The target was mannose-6-phosphate isomerase, type 2.

Target sequence: MEHDIRPWGQYWVLEDTDTHKVKRIEVNPGGRLSYQYHHKRAEAWTMVEGIGRITLDGVVKDYHAGETAIIPLGSKHRIENPTSEKLVFIEVQHGTYFGEDDIVRIEDDYNRK

Starting minibinder sequence: MNEELKKRFKALMKEWLKLAERYFKGEASDLEIAEQTKKIYSVFAQSDKPLLRKGGKRTVALIEKRIKRLQ

Structure prediction before any mutation:
């Protein structure tokens, strides 16, 4: 099982196939992922613990445990943990290609000036 | 997941993307999203991979609690 540590938290790959990829993602208090889009996959984000503040094509909404955000192909998206508690969500990727070179990052806290 | 579950997952994802389009237009409810999402995670709950199965079952339980609150 693949596990990766990032500046904002960590994730585990629960399933990785040619048609979908499933991750459990943990985001540290106050952490946020890059604002990004990708061309070859869509995603669904289901909150398991905590509150996810999700920006989708410029629209910001908070999601609670059991709620799902849908990230269409090509949509700009970001998730942020606005709380002092750990955020946990499941990411399901569906598409033809899941490589990191399909990701276009618009804003990244760790690469921003 | 086995091939039968993968086919079911693909069908459910197609329906979920159509529902997403309606939701962004204000034409679908949070309840409809939760119900479709439950179907997707119910497929994971049938996986022969123990961690995906466990994660699926736990997530279904959380979605069911959300559905009750939306009703």
């Amino acid at each position: 099982m693949e596990h990766d540590i990032r500046p904002w938290g960590q994730y585990w790959v629960l399933e990785d196939t040619d048609t979908h990829k499933v991750k459990r993602i943990e985001v540290n208090p106050g952490g946020r992922l890059s604002y990004q889009y990708h061309h070859k996959r869509a995603e669904a984000w289901t909150m398991v613990e905590g509150i996810g503040r999700i920006t989708l094509d410029g629209v910001v909404k908070d999601y609670h445990a059991g709620e799902t955000a849908i990230i269409p192909l090509g949509s700009k998206h970001r998730i942020e943990n606005p709380t002092s508690e750990k955020l946990v969500f499941i990411e399901v990727q569906h598409g033809t290609y899941f490589g990191e070179d399909d990701i276009v990052r618009i804003e990244d806290d760790y690469n921003r000036k | 997941m086995n091939e039968e579950l993968k086919k079911r997952f693909k069908a459910l994802m197609k329906e979920w993307l159509k529902l997403a389009e309606r939701y962004f237009k204000g034409e679908a409810s949070d309840l409809e999203i939760a119900e479709q999402t439950k179907k997707i995670y119910s497929v994971f709950a049938q996986s022969d991979k123990p961690l995906l199965r466990k994660g699926g079952k736990r997530t279904v339980a959380l979605i069911e609690k959300r559905i009750k609150r939306l009703q």

All structures and outcomes described here were computed, and none was confirmed by experiment.

## G55A

G55A, in helix 3 of the binder, ranked far better than the starting design and became the parent sequence. Glycine had made no steady contact, whereas alanine lightly touched target L14 and I90. The added methyl group may have filled a small hydrophobic gap or stiffened the helix. The gain came despite lost contacts from binder F9, W16 and T37.

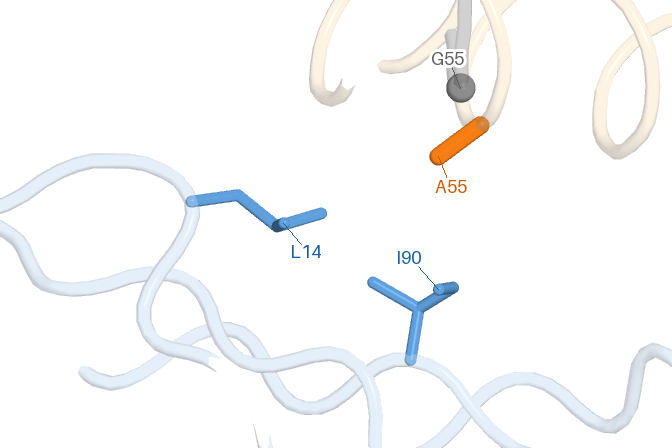
G55A beside target L14 and I90, with the old side chain in gray, the new one in orange and target residues in blue. Dashes in these pictures mark polar contacts in a single prediction; some don't hold up in repeat predictions, and the text doesn't count them.

## M1L, K6R and T59S

Combining M1L at the N-terminus, K6R in helix 1 and T59S in helix 3 gave a mutant that ranked far worse than the parent sequence. Binder L1 kept the backbone hydrogen bond to target E15, and R6 gained only glancing contact with target T17 and H20. Serine gave up threonine's packing against target T46 and just grazed V48 and I90. That loss was a plausible cause, although no mutation was tested separately.

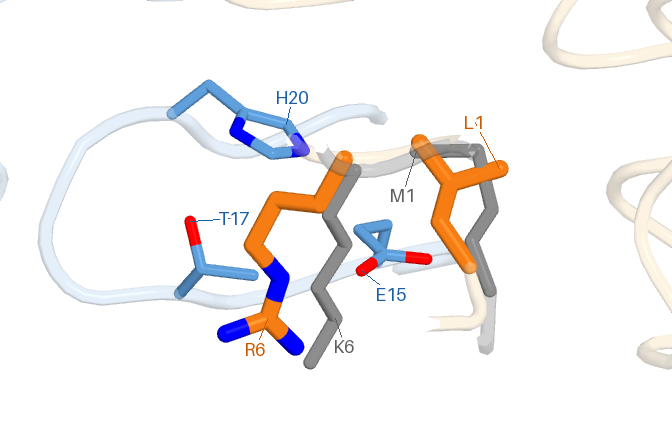
M1L and K6R with target E15, T17 and H20.

## K49N

The loop mutation K49N ranked far worse. Lysine had formed a salt bridge with target E15, while the shorter, neutral asparagine hydrogen-bonded to the backbone of target L14. Binder L52 also lost its packing on that leucine. Restored contacts from binder F9 and T37 apparently did not offset the disruption around the loop.

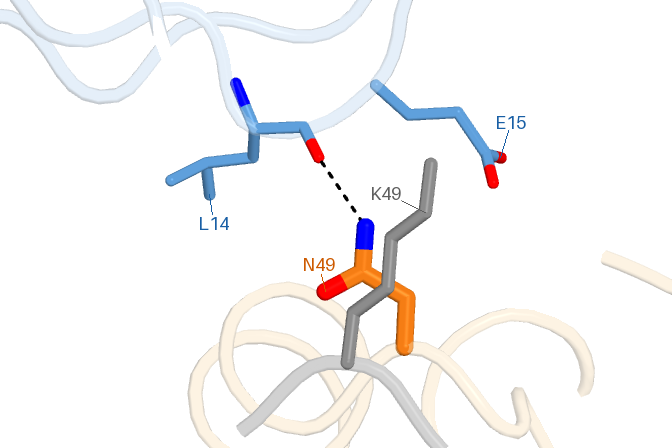
K49N with target L14 and E15.

## R66M

With R66M in helix 3, the design ranked worse. Methionine lay against target G66 and E67 as arginine had, but could not form the salt bridge to E67. Because the packing survived, the charge pair was probably the useful part of this contact.

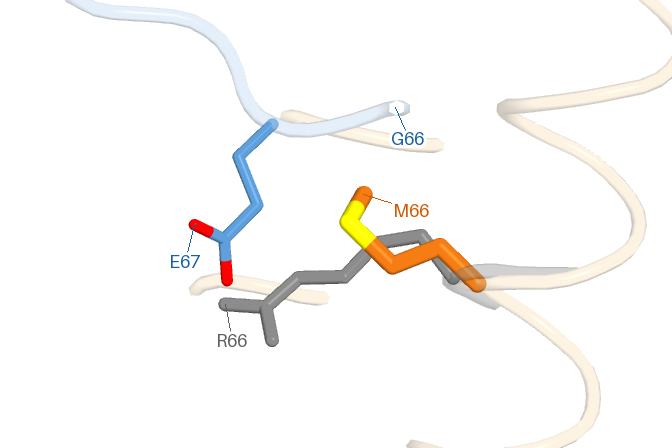
R66M beside target G66 and E67.

## T37L

T37L, in helix 2, ranked better and was carried forward with G55A. Threonine had only brushed target T46 and T68, whereas leucine packed against T68. The longer nonpolar side chain likely spanned the distance to this strand more effectively, even though binder W16 lost contact with target A44.

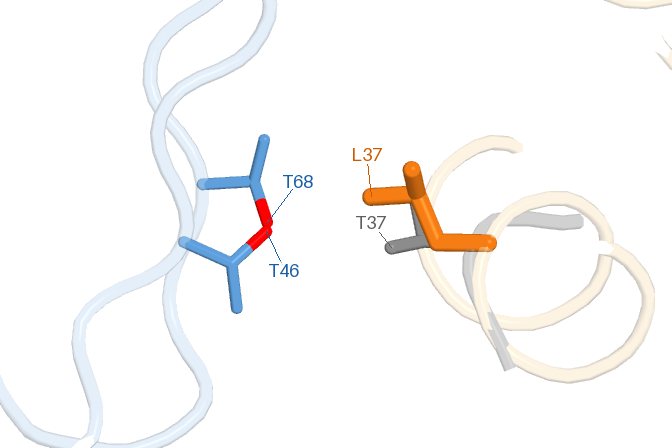
T37L with target T46 and T68.

## M13R, Y41I and L52M

A mutant carrying M13R, Y41I and L52M, one in each helix, ranked far worse. It could not be placed reliably on the target, so its contacts were unknown. In the parent sequence, M13 had rested on target H94, Y41 had hydrogen-bonded to target T46 and packed on I90, and L52 had covered target L14, E15 and V22. The added charge, the missing aromatic ring and hydroxyl, or the change in shape at position 52 could each have contributed.

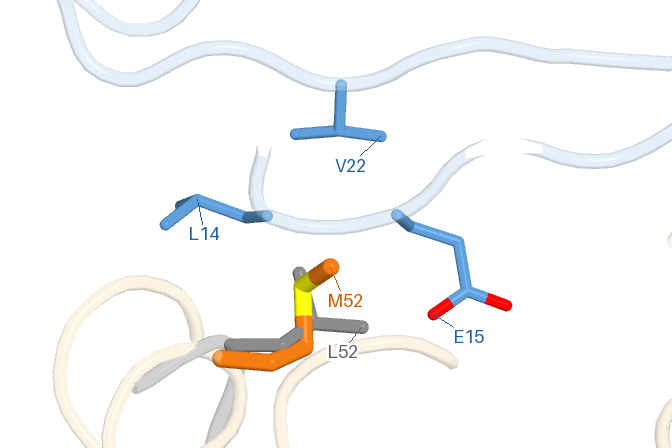
L52M with target L14, E15 and V22.

## F9W, F24I and K49E

Together, F9W and F24I in helix 1 and K49E in the loop ranked far worse, and the predicted arrangement of the complex was uncertain. Binder F9 had contacted target H20, and F24 had lain across target L56, I70 and P72. K49E replaced the salt-bridge partner of target E15 with a like charge. Repulsion was a reasonable suspect, but its effect could not be separated from that of replacing the two phenylalanines.

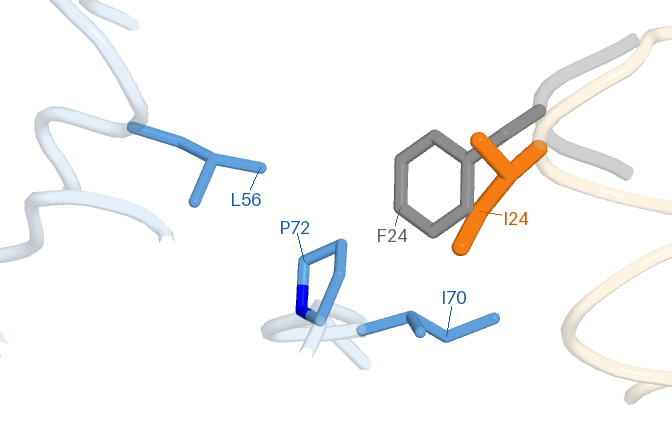
F24I with target L56, I70 and P72.

## F44R

On its own, the helix 2 mutation F44R ranked far worse. Phenylalanine had covered target V22 and V92, and the mutant had no dependable predicted placement. These valines form a nonpolar patch on the target's strands, which probably offered nothing to compensate for burying arginine's charge.

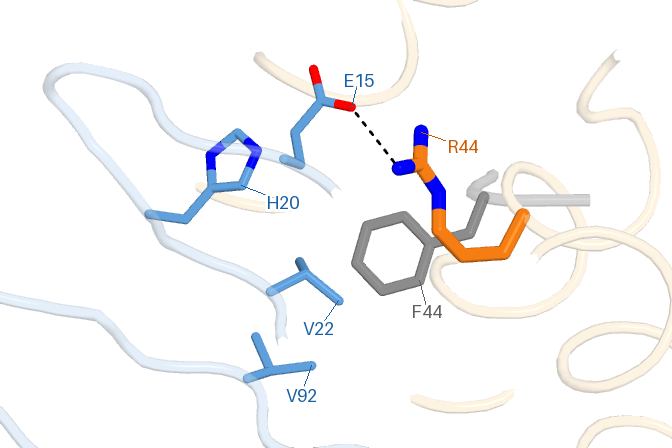
F44R among target E15, H20, V22 and V92.

## F24Y, R58L and L62F

The design ranked far worse when F24Y in helix 1 was combined with R58L and L62F in helix 3. Tyrosine kept contact with target I70 and P72 but lost L56. Both new helix 3 residues still met target V48, as binder T59 now did, and F62 also reached target A65. These modest contact changes did not explain so large a drop.

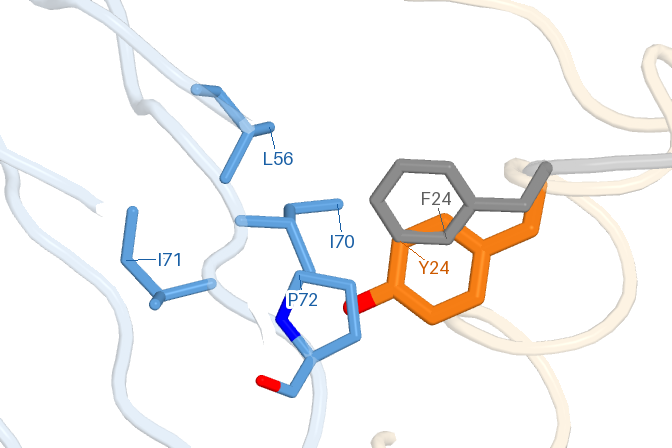
F24Y with target L56, I70, I71 and P72.

## F44I

F44I ranked far worse than the parent sequence. Isoleucine only grazed target V22 and V92, where phenylalanine had packed, and new contacts from binder M1, K10 and M13 did not compensate. Hydrophobicity alone therefore seemed insufficient at this helix 2 position: the shorter, β-branched side chain probably lacked the necessary reach.

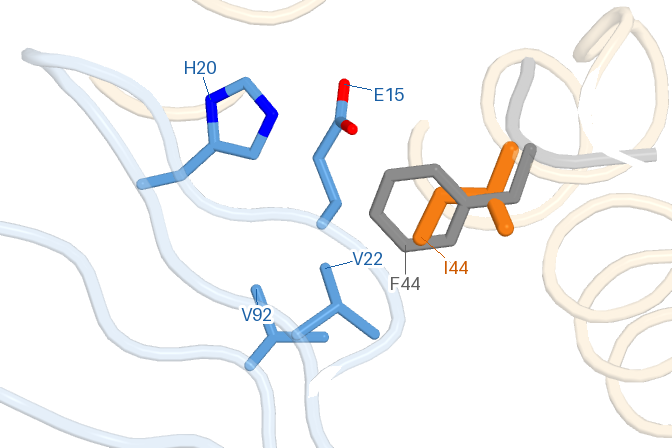
F44I among target E15, H20, V22 and V92.

## F24K

F24K, at the end of helix 1, left the ranking essentially unchanged and was not retained. Lysine gave up the packing on target L56 and I70 and kept only a slight touch on P72. The aromatic contacts thus appeared dispensable, perhaps because the site lay at the edge of the interface, where a charge could remain in water.

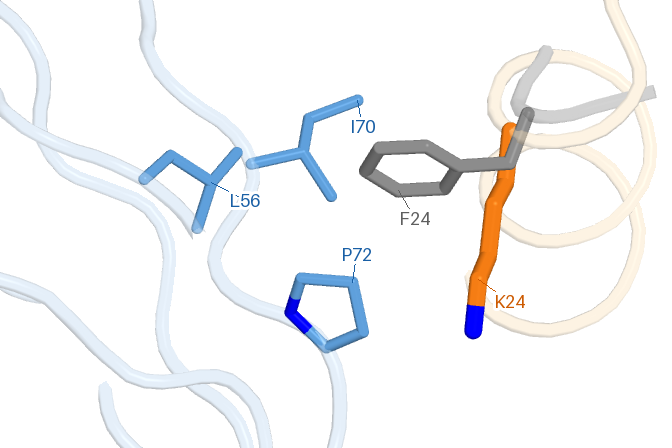
F24K with target L56, I70 and P72.

## K14E, W16L and F44M

The combination of K14E and W16L in helix 1 with F44M in helix 2 ranked better and became the new parent sequence. Binder E14 lightly touched target H94, where lysine had made no steady contact, and L16 kept tryptophan's contact with target I70. Binder M44 packed on target V22, though no longer on V92, suggesting that a long, flexible nonpolar chain could reach this patch better than isoleucine.

Elsewhere, binder M1 gained a backbone hydrogen bond to target E15 and contact with H20, and binder K6 met target T17, while binder Y23 and F24 lost target I70. The improvement could not be assigned to any one mutation.

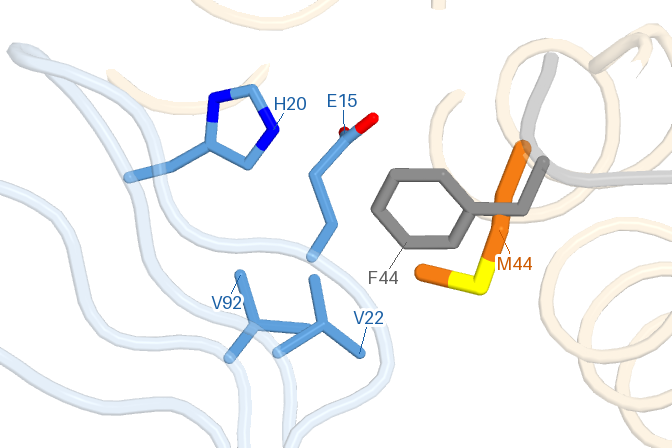
F44M among target E15, H20, V22 and V92.

## L52I

In helix 3, L52I ranked far worse. Isoleucine retained contact with target L14 and E15 but no longer reached V22. Binder K6 also lost target H20, while binder E14 settled against target H94. Since the two isomers differ only in branching, the site probably depended on leucine's shape, and isoleucine's lower helix propensity may have added to the cost.

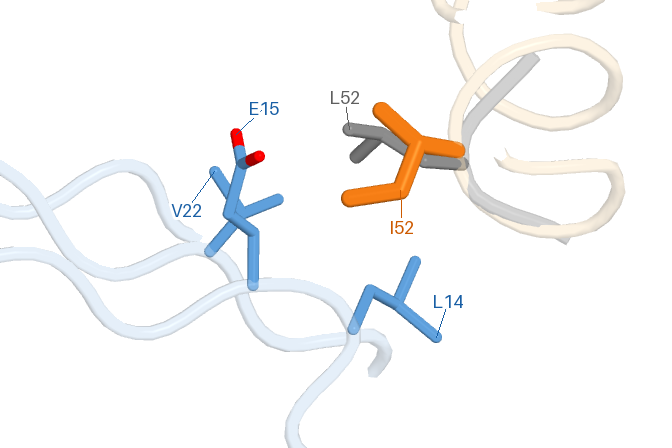
L52I with target L14, E15 and V22.

## L62V

The helix 3 mutant L62V ranked about level with the parent sequence, which was kept. Valine contacted target A65 instead of V48. Binder R58 also lost target V48, while binder I63 gained target T46. This part of the helix seemed able to exchange contacts at little cost.

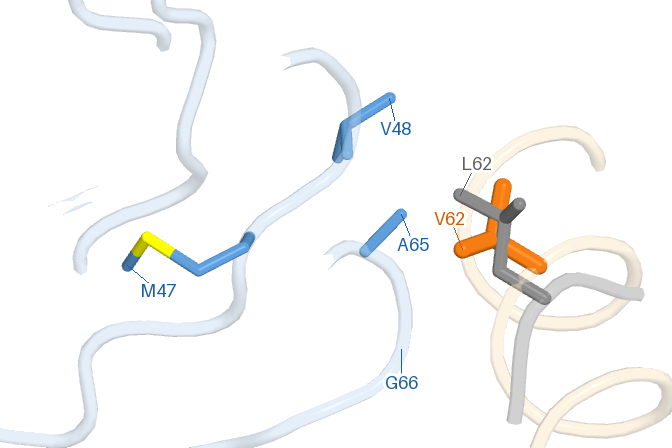
L62V near target M47, V48, A65 and G66.

## L16V, K49T and L51F

Introducing L16V in helix 1, K49T in the loop and L51F in helix 3 made the design rank worse. Binder V16 and F51 preserved the contacts with target I70 and M1, respectively, and binder F24 replaced I33 against target I70. Threonine made no steady contact, so the salt bridge to target E15 disappeared. That loss may have contributed, as with K49N, but was not isolated here.

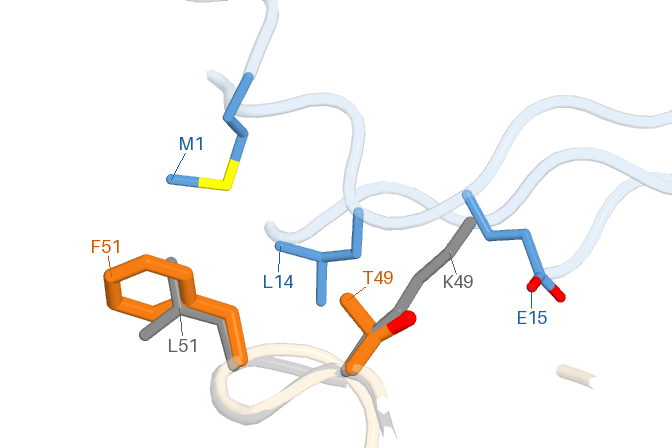
L51F and K49T with target M1, L14 and E15.

## L37A, K49S and T59L

No appreciable change in rank followed from L37A in helix 2, K49S in the loop and T59L in helix 3, and the set was not carried forward. Alanine kept only a light touch on target T68, and serine lost the salt bridge to target E15. Binder L59, however, extended its packing from target T46 to V48 and I90, and binder K6 gained a salt bridge with target D18. Gains may have balanced losses, so the lysine at position 49 did not appear essential in every background.

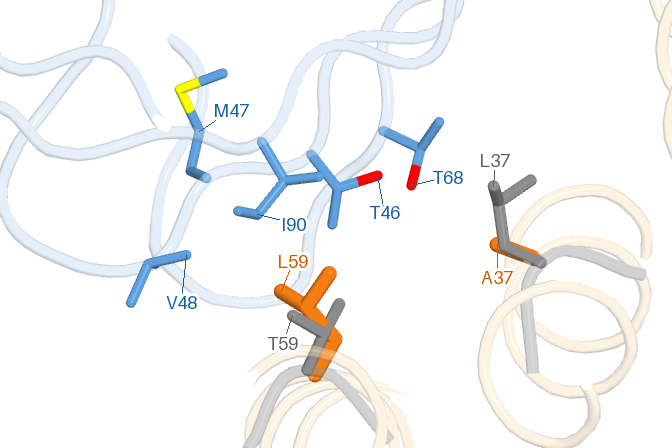
T59L and L37A with target T46, V48, T68 and I90.

## L62M

L62M ranked about the same as the parent sequence and was not adopted. Methionine kept leucine's contact with target V48 and added A65, and binder I63 again reached target T46. As with valine, the result suggested that this helix 3 position tolerated different aliphatic shapes without rewarding extra contact.

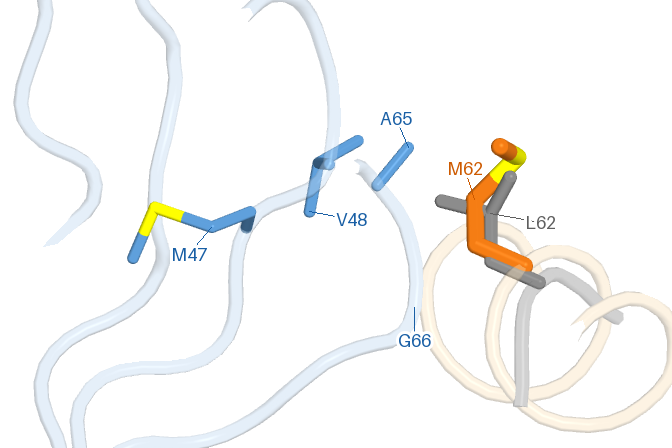
L62M near target M47, V48, A65 and G66.

## F9Y

The helix 1 mutation F9Y ranked far worse. Tyrosine stayed against target H20 but lost phenylalanine's packing on target V92. Its added hydroxyl was probably too polar or too bulky for this site and may have displaced the ring from the valine.

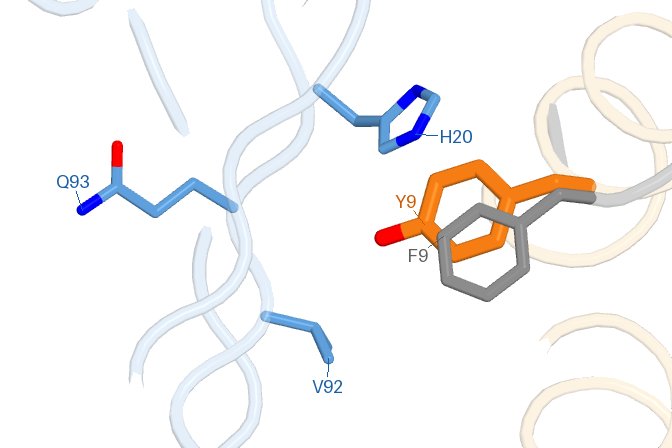
F9Y with target H20, V92 and Q93.

## Preferences of the target

The best design carried K14E, W16L, T37L, F44M and G55A. It ranked far better than the starting design, and its interface was predicted with confidence.

Final sequence: MNEELKKRFKALMEELLKLAERYFKGEASDLEIAEQLKKIYSVMAQSDKPLLRKAGKRTVALIEKRIKRLQ

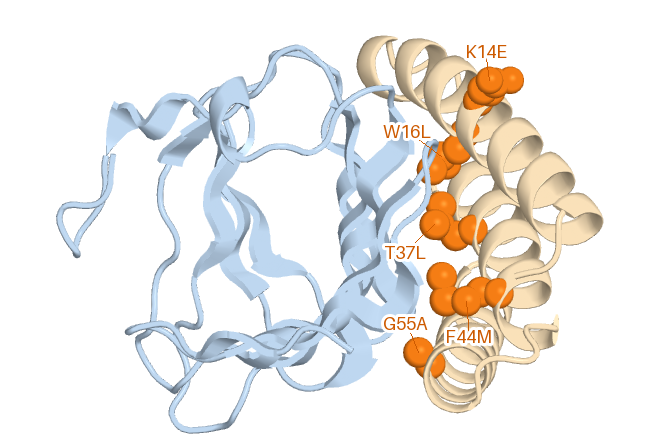
The final complex, with the target in pale blue, the binder in pale orange and side chains that differ from the start as orange spheres.

The predictions favored closely fitted nonpolar side chains over the target strands bearing L14, V22, I90 and V92. On the binder, this meant phenylalanine at position 9, leucine at 52, alanine rather than glycine at 55, and phenylalanine or methionine at 44, although methionine was tested only alongside other mutations. Leucine was preferred to threonine at 37, against target T68. Binder M13 and Y41 remained against target H94 and T46, respectively, but their individual importance was not established.

Around this core, the predictions favored positive residues opposite target glutamates, with binder K49 facing E15 and binder R66 facing E67. Loss of K49 was tolerated only in a mutant that gained contacts elsewhere. Binder positions 24 and 62 were more permissive, accepting lysine at the former and valine or methionine at the latter as single mutations.

The changes to avoid, for predicted binding, were removing either of those salt bridges without compensation, adding a charge at 44 or a hydroxyl at 9, and placing isoleucine at 44 or 52, where it fell short of packing on target V22.